Target, translation initiation factor 1A from Thermoprotei: MSEVRRIRLPAEGEMLGKVIQLVGDDRARVFCADGKVRVCRIPGRYRKRMWVREGDIVLVVPWDFQPNRADIVHKYEKNEVDELRKAGFSEVLDKLEREEII

Starting nanobody (VHH), numbered sequentially along the chain: QVKLQESGGGLVQPGGSLRLSCASSVPVSSLNIMGWYRQAPGKQRELVAGIYLDGSTDYADSVKGRFTISRDDAKNTVFLQMNSLTTEDTAVYYCNAIYARGTGSSDYWGQGTQVTVSS

Backbone model:
């Protein structure tokens, strides 16, 4: 059951990722926490416009029948990344950062 | 599977103190975030206090300076010390824990413990 929280965490089926390349048409290549690079999109159903840049930390949801693709469902601001580190995600975030050189 | 068991609730007069405990079936040092929520009748569940894996804490404005969350890794327990209680603190208090990795997270909730502040 979801509750009011200060920070968005990956729910079932969600994972963290880092935007490594913008590819146009509201799509981006994202290095995901499971080690895969996916072409991800920002679904049009989000009311506020979500603008991602290279290096941004995001949440993605892989597609059911095409799991090499995903939707970006959240963009973390700097203060949210700091909270992720407090919550024990520093090693995951560091791995995402290091993998951008690929 | 993480199991959480709250204790320490009860009836207390305004101005009094209570200490809630939340025992975990796994090491609390393995849980990314633990915290206390409360729900008064007819209201939504609200965050009271949280403790992050690195030991830093956060509090709802309504309880700052009166409540203290702490973690005892040796006892696998998180505590909520509640001082200077008022009738507005009356609620069921729930312990919550989050186990998370970069590929998902799991939420765990205790059954809740009643705190009643009444003269």
């Amino acid at each position: 059951m979801s509750e009011v929280r200060r920070i968005r965490l990956p729910a079932e089926g969600e994972m963290l990722g880092k935007v490594i390349q913008l590819v146009g048409d509201d799509r981006a290549r994202v290095f995901c926490a499971d080690g895969k690079v996916r072409v991800c999109r920002i679904p049009g159903r989000y009311r506020k416009r979500m603008w991602v840049r290279e290096g941004d930390i995001v949440l993605v949801v892989p597609w059911d029948f095409q799991p090499n693709r995903a939707d970006i469902v959240h963009k973390y601001e700097k203060n949210e990344v700091d909270e992720l580190r407090k919550a024990g995600f520093s090693e995951v975030l560091d791995k995402l950062e290091r993998e951008e050189i690929i | 599977q993480v199991k959480l068991q709250e204790s320490g609730g009860g009836l207390v007069q305004p101005g009094g103190s209570l200490r809630l405990s939340c025992a975990s079936s796994v090491p609390v040092s393995s849980l990314n975030i633990m915290g206390w929520y409360r729900q008064a009748p007819g209201k939504q569940r609200e965050l009271v206090a949280g403790i992050y894996l690195d030991g830093s804490t956060d509090y709802a404005d309504s309880v700052k300076g009166r409540f203290t969350i702490s973690r005892d890794d040796a006892k696998n327990t998180v505590f909520l010390q509640m001082n200077s209680l008022t009738t507005e603190d009356t609620a069921v208090y729930y312990c919550n824990a989050i186990y998370a990795r970069g590929t998902g997270s799991s939420d765990y909730w205790g059954q809740g413990t009643q705190v009643t502040v009444s003269s």

All structures and outcomes here are computed predictions that have not been tested by experiment.

## Step 1: L53K and S105A

Binder L53, in CDR2, lies against target A87 and G88 and shares a backbone hydrogen bond with target K86. Binder S105, in CDR3, hydrogen-bonds to the backbone of target P10. What do L53K and S105A do?

They are predicted to stabilize the complex, making this design the incumbent, the best so far. Both positions keep their backbone-to-backbone bonds, and A105 trades a side-chain hydrogen bond for contact with target L9. CDR3 loses its contacts with target M15, L16 and F89, so the gain has no clear explanation.

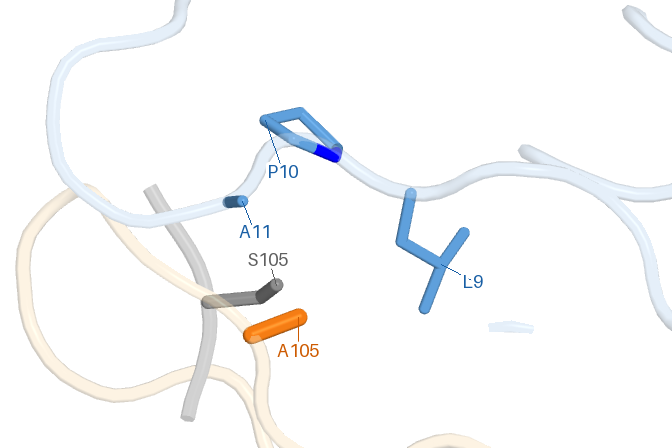
S105A, with the old side chain gray, the new one orange, and target L9, P10 and A11 blue. In every panel, a dashed line is a polar contact in that particular model; only those that persist from model to model count as bonds in the text.

## Step 2: G50I and Y52Q

In CDR2, G50 grazes target R6, while Y52 hydrogen-bonds to target E83 and rests against target K86 and A87. How do G50I and Y52Q fare?

The prediction is a more stable complex, and both substitutions join the incumbent. I50 meets target V4, and Q52 retains target E83 and K86. Binder D107 gains a salt bridge with target R6. Isoleucine probably supplies hydrophobic packing that glycine cannot, though neither substitution is tested alone.

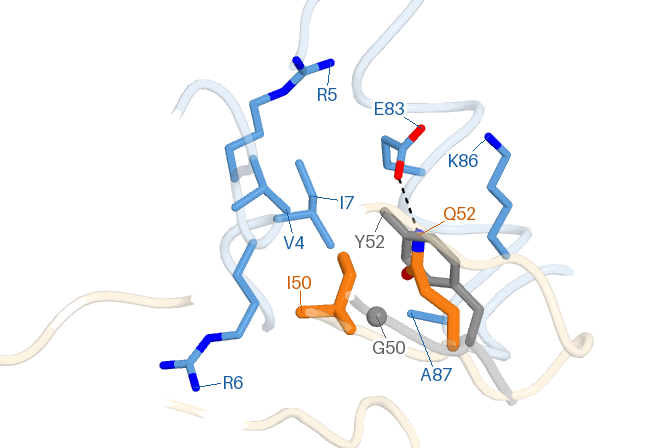
G50I and Y52Q with target V4, R6, E83, K86 and A87.

## Step 3: K53I and D54W

Binder K53 and D54 both form backbone hydrogen bonds with target K86. What follows from K53I and D54W?

The pair is predicted to destabilize the complex greatly, so the incumbent stays. The nanobody can no longer be placed reliably. Two bulky hydrophobic residues may suit this polar turn poorly.

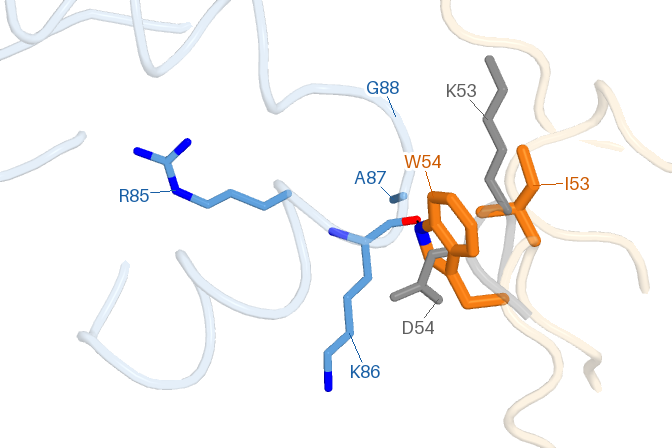
K53I and D54W beside target R85, K86, A87 and G88.

## Step 4: G102A and A105S

In CDR3, G102 has no lasting contact, while A105 touches target L9 and bonds to target P10 through its backbone. What happens with G102A and the reversion A105S?

Together they are predicted to stabilize the complex, and both are carried forward. A102 makes a backbone hydrogen bond with target L16, and S105 recovers its side-chain bond to target P10. Binder A100 now meets target L9 and F89, and binder T103 meets target M15. Alanine's reduced flexibility and serine's hydroxyl may jointly settle the loop.

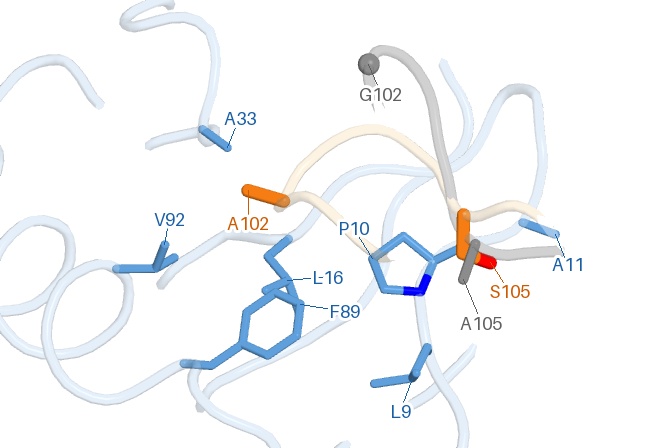
G102A and A105S with target L9, P10, L16 and F89.

## Step 5: M34L and Y59Q

M34, in CDR1, makes no persistent contact, and Y59, in CDR2, only brushes target V4. Do M34L and Y59Q matter?

Predicted stability is essentially unchanged, and neither is adopted. Both positions remain marginal to the interface, which probably explains the tolerance, although binder I98 loses contact with target L9.

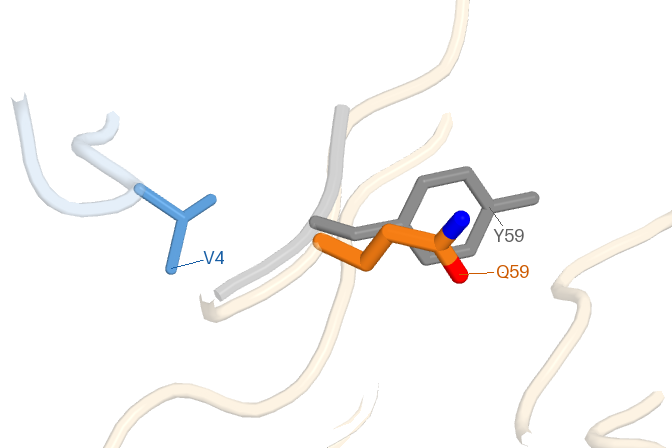
Y59Q next to target V4.

## Step 6: S56D and Y59D

In CDR2, S56 skims target K86 and Y59 skims target V4. What is the effect of S56D and Y59D?

They are predicted to destabilize the complex and are dropped. D56 forms a salt bridge with target K86 but also sits near the acidic target E83. Repulsion may outweigh the new attraction, and D59 could carry its own cost.

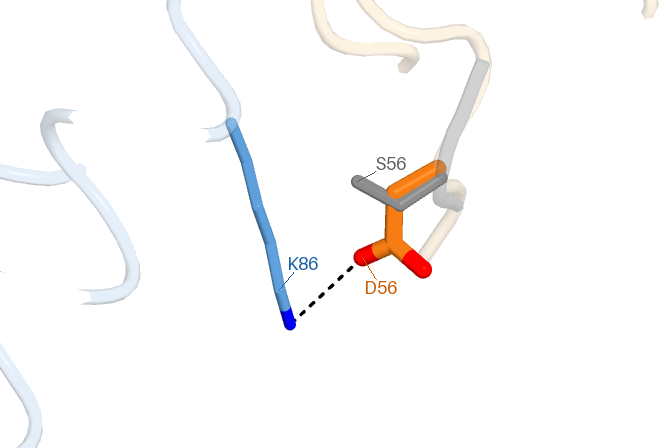
S56D next to target K86.

## Step 7: I33V and D107F

I33, in CDR1, contacts target R6 and A87, and D107, in CDR3, forms a salt bridge with that arginine. How does the complex respond to I33V and D107F?

Strong destabilization is predicted, and the incumbent stands. No dependable binding arrangement emerges. Phenylalanine cannot balance arginine's charge, a plausible cause, while the shorter valine may also pack less well.

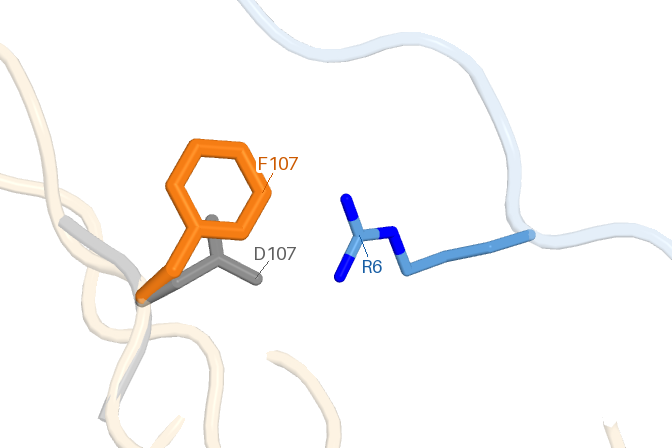
D107F near target R6, with the variant overlaid on the incumbent's pose.

## Step 8: Y59A and A100H

Binder Y59 lies at the edge of target V4, whereas A100, in CDR3, nestles against target L9 and F89. What comes of Y59A and A100H?

These substitutions are predicted to destabilize the complex severely and are discarded. The binding geometry becomes uncertain. Since position 59 tolerates glutamine, the likelier culprit is a larger, polar histidine in a snug hydrophobic site.

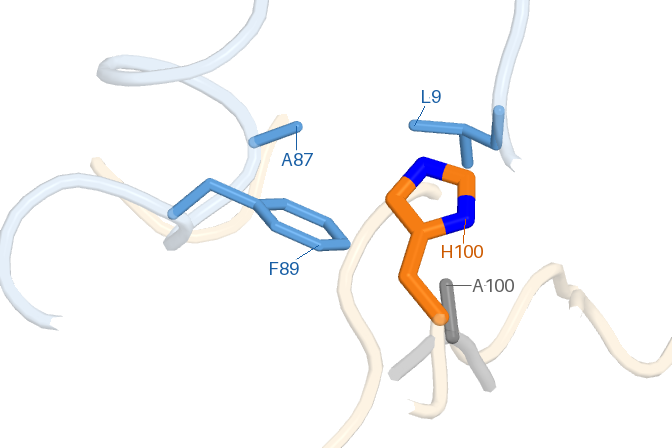
A100H with target L9, A87 and F89, the variant superimposed on the incumbent's pose.

## Step 9: I33L and D107Y

Binder I33 leans on target R6 and A87, and binder D107 pairs with the arginine's charge. What if the substitutions are I33L and D107Y?

The modelled complex is far less stable, so neither is kept. There is no trustworthy placement to inspect. Tyrosine's hydroxyl presumably cannot stand in for a negative charge, and leucine's different branching may contribute.

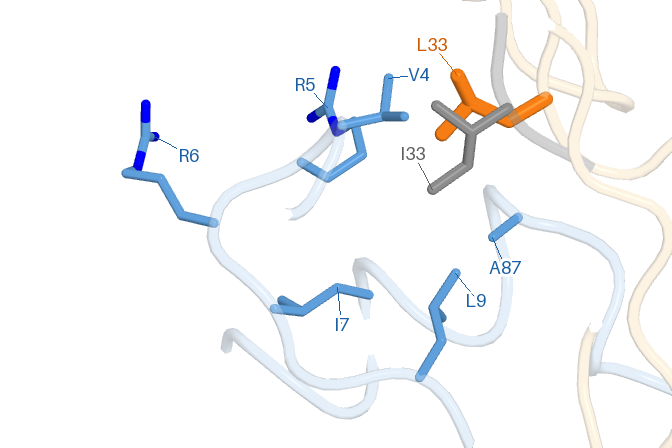
I33L among target V4, R6, L9 and A87.

## Step 10: D58F and D107W

D58, in CDR2, touches target V4, and binder D107 holds the salt bridge to target R6. Where do D58F and D107W lead?

They lead to a large predicted destabilization, leaving the incumbent in place. F58 still touches target V4, but W107 finds no steady partner. Binder I33, L47 and I50 lose contacts with target R6, R5 and V4, respectively, suggesting that the salt bridge helps position this whole segment.

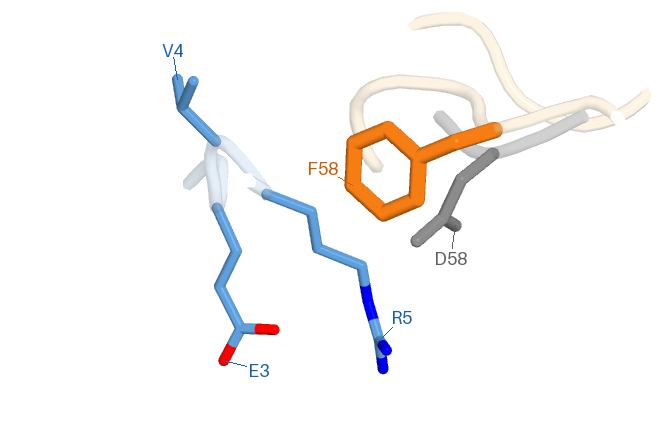
D58F beside target E3, V4 and R5.

## Step 11: N96F and A102M

In CDR3, N96 hydrogen-bonds to target R6, and A102 bonds backbone to backbone with target L16. What do N96F and A102M bring?

The pair is expected to destabilize the complex sharply and is set aside. M102 keeps the backbone bond and adds contacts with target A33, V92 and I102. However, F96 scarcely reaches target R6, and binder I33 loses target R6 and A87. Disruption around the arginine probably outweighs the added packing.

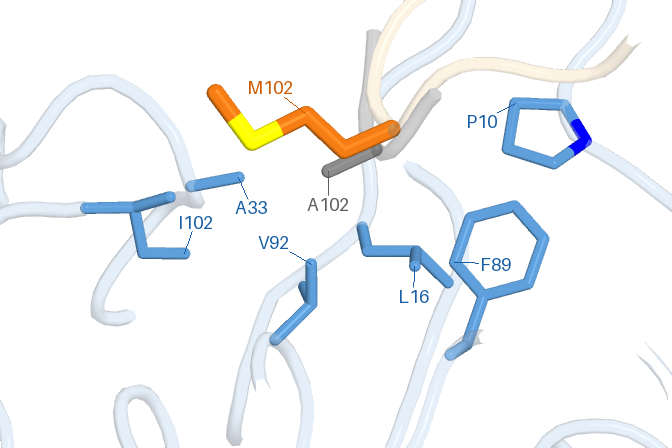
A102M with target L16, A33, V92 and I102.

## Step 12: K53L and A102L

Binder K53 bonds to the backbone of target K86 and touches target A87 and G88. Binder A102 bonds to target L16. How do K53L and A102L compare?

Relative to the incumbent, which stays, they are predicted to destabilize the complex. L53 preserves the lysine's contacts. L102 reaches target A33 and V92 but loses its backbone bond, and CDR3 contacts with target L9 and M15 slip. The larger side chain may displace the loop.

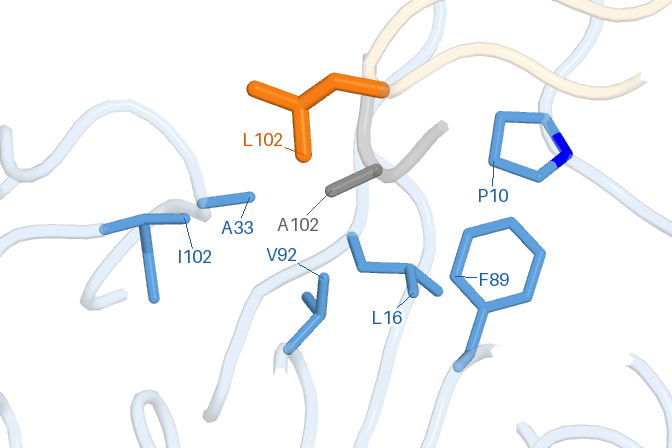
A102L with target L16, A33 and V92.

## Step 13: A100V and A102I

Binder A100 sits against target L9 and F89, and binder A102 bonds to target L16. What happens with the branched substitutions A100V and A102I?

A steep loss of stability is predicted, and both are rejected. V100 adds target P10, and binder R101 and G104 gain polar contacts with target E12 and E14. Binder I102 meets target A33 and D34 but forfeits the bond to target L16. Despite the new contacts, the loop may be strained.

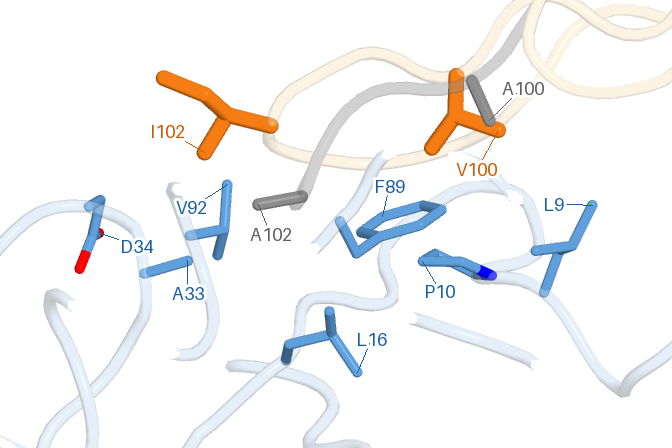
A100V and A102I with target L9, P10, L16, A33, D34 and F89.

## Step 14: A102Y and G104T

Near the bond from binder A102 to target L16, binder G104 lightly brushes target P10, A11 and E14. What results from A102Y and G104T?

They are predicted to destabilize the complex heavily, so the incumbent remains. Y102 gives up target L16, instead touching target E91 and V92 and hydrogen-bonding to target K95. T104 meets target A11. Binder A100 loses target L9 and binder T103 loses target M15, again suggesting a displaced loop.

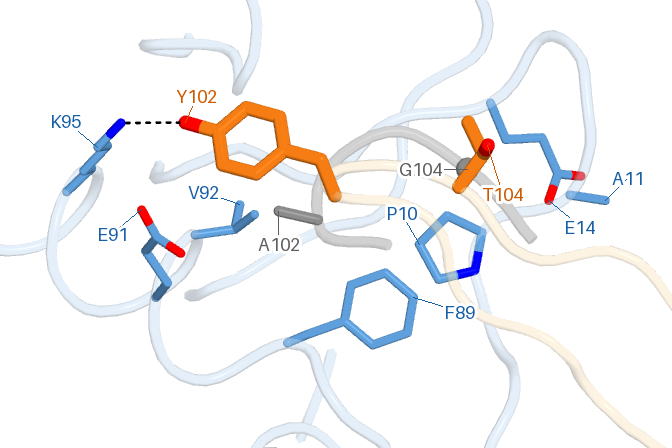
A102Y and G104T with target A11, E91, V92 and K95, the old binder overlaid on the new pose.

## Step 15: S56L and I98P

Binder S56 just reaches target K86, while I98, in CDR3, presses against target R6 and L9. How do S56L and I98P affect the complex?

The computed effect is strongly destabilizing, and neither is retained. The nanobody's position is left unresolved. Proline removes a backbone hydrogen-bond donor and may distort the base of CDR3, though L56 could share the blame.

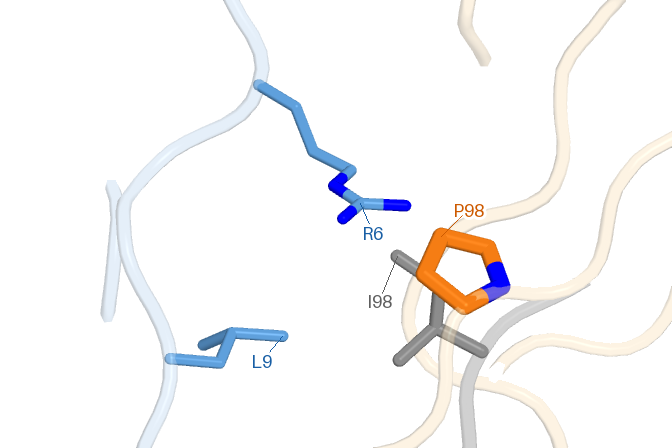
I98P with target R6 and L9, the variant placed on the incumbent's pose.

## Step 16: K53V and G104R

Binder K53 bonds to target K86 and touches target A87 and G88, while binder G104 grazes target P10, A11 and E14. What changes with K53V and G104R?

The complex is predicted to be less stable, and the incumbent holds. V53 keeps only target A87, and R104 gains no firm contact. Valine's branching near the backbone may disfavor the turn that bonds to target K86, and losing glycine's flexibility may hinder CDR3.

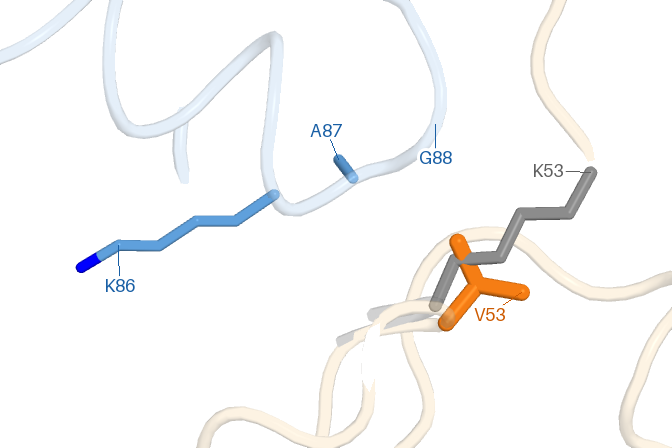
K53V beside target K86, A87 and G88.

## Step 17: Y59N and T103I

Binder Y59 has a glancing contact with target V4, and T103, in CDR3, rests on target M15. How do Y59N and T103I turn out?

They are predicted to destabilize the complex and are not taken up. I103 keeps target M15 and adds target A33 and D34, while binder G104 gains a backbone bond with target E14. These contacts do not explain the loss.

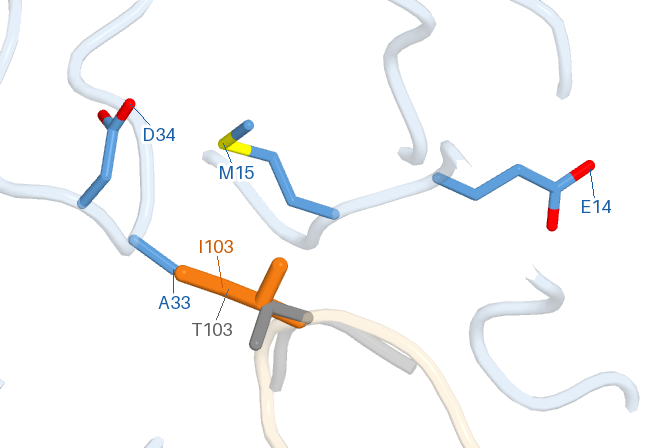
T103I with target E14, M15, A33 and D34.

## Step 18: N96K and S105T

Binder N96 hydrogen-bonds to target R6, and binder S105 to target P10. What do N96K and S105T do?

A major destabilization is predicted, and the incumbent is unchanged. T105 preserves the bonds to target P10 and adds target L9. K96 has no lasting contact, and binder I33, L47 and K53 lose target R6, R5 and A87, respectively. A positive charge beside the arginine is the likelier problem.

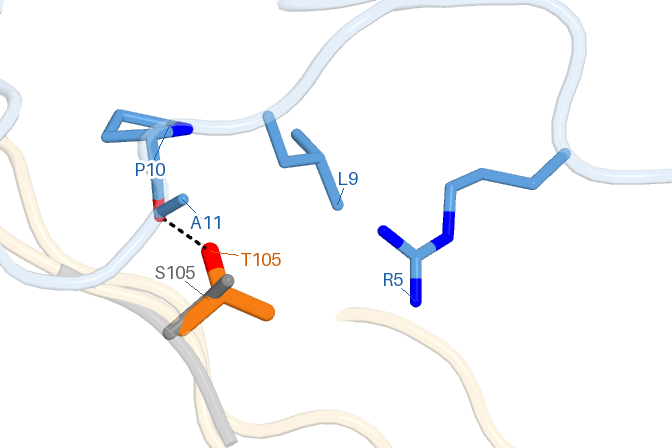
S105T with target R5, L9, P10 and A11.

## The best design and what the target wants

The best design is the incumbent from step 4, carrying G50I, Y52Q, L53K and G102A. Its interface is modelled with confidence, and its complex is predicted to be far more stable than the starting one.

Final nanobody: QVKLQESGGGLVQPGGSLRLSCASSVPVSSLNIMGWYRQAPGKQRELVAIIQKDGSTDYADSVKGRFTISRDDAKNTVFLQMNSLTTEDTAVYYCNAIYARATGSSDYWGQGTQVTVSS

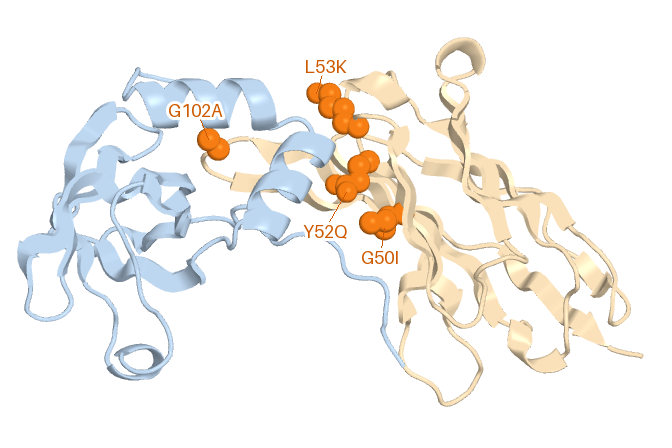
The whole final complex, with the target pale blue, the binder pale orange, and side chains that differ from the start as orange spheres.

The predictions favor a binder that surrounds target R6 with a negative charge at 107, a neutral hydrogen-bonding side chain at 96, and isoleucines at 33 and 98. Every variant with an aromatic at binder 107, or phenylalanine or lysine at 96, fares far worse, though each also carries another substitution.

In CDR2, they favor hydrophobic I50 against target V4, polar Q52 toward target E83, and a K53–D54 turn whose backbone bonds to target K86. Binder N32, in CDR1, adds a hydrogen bond to target A87. A hydrophobic turn or extra negative charge near target E83 appears unhelpful.

In CDR3, they favor small residues: A100 against target L9 and F89, A102 bonded to target L16, T103 on target M15, glycine at 104, and S105 bonded to target P10. Bulk here is best avoided, since larger side chains often add contacts while the variants bearing them lose predicted stability.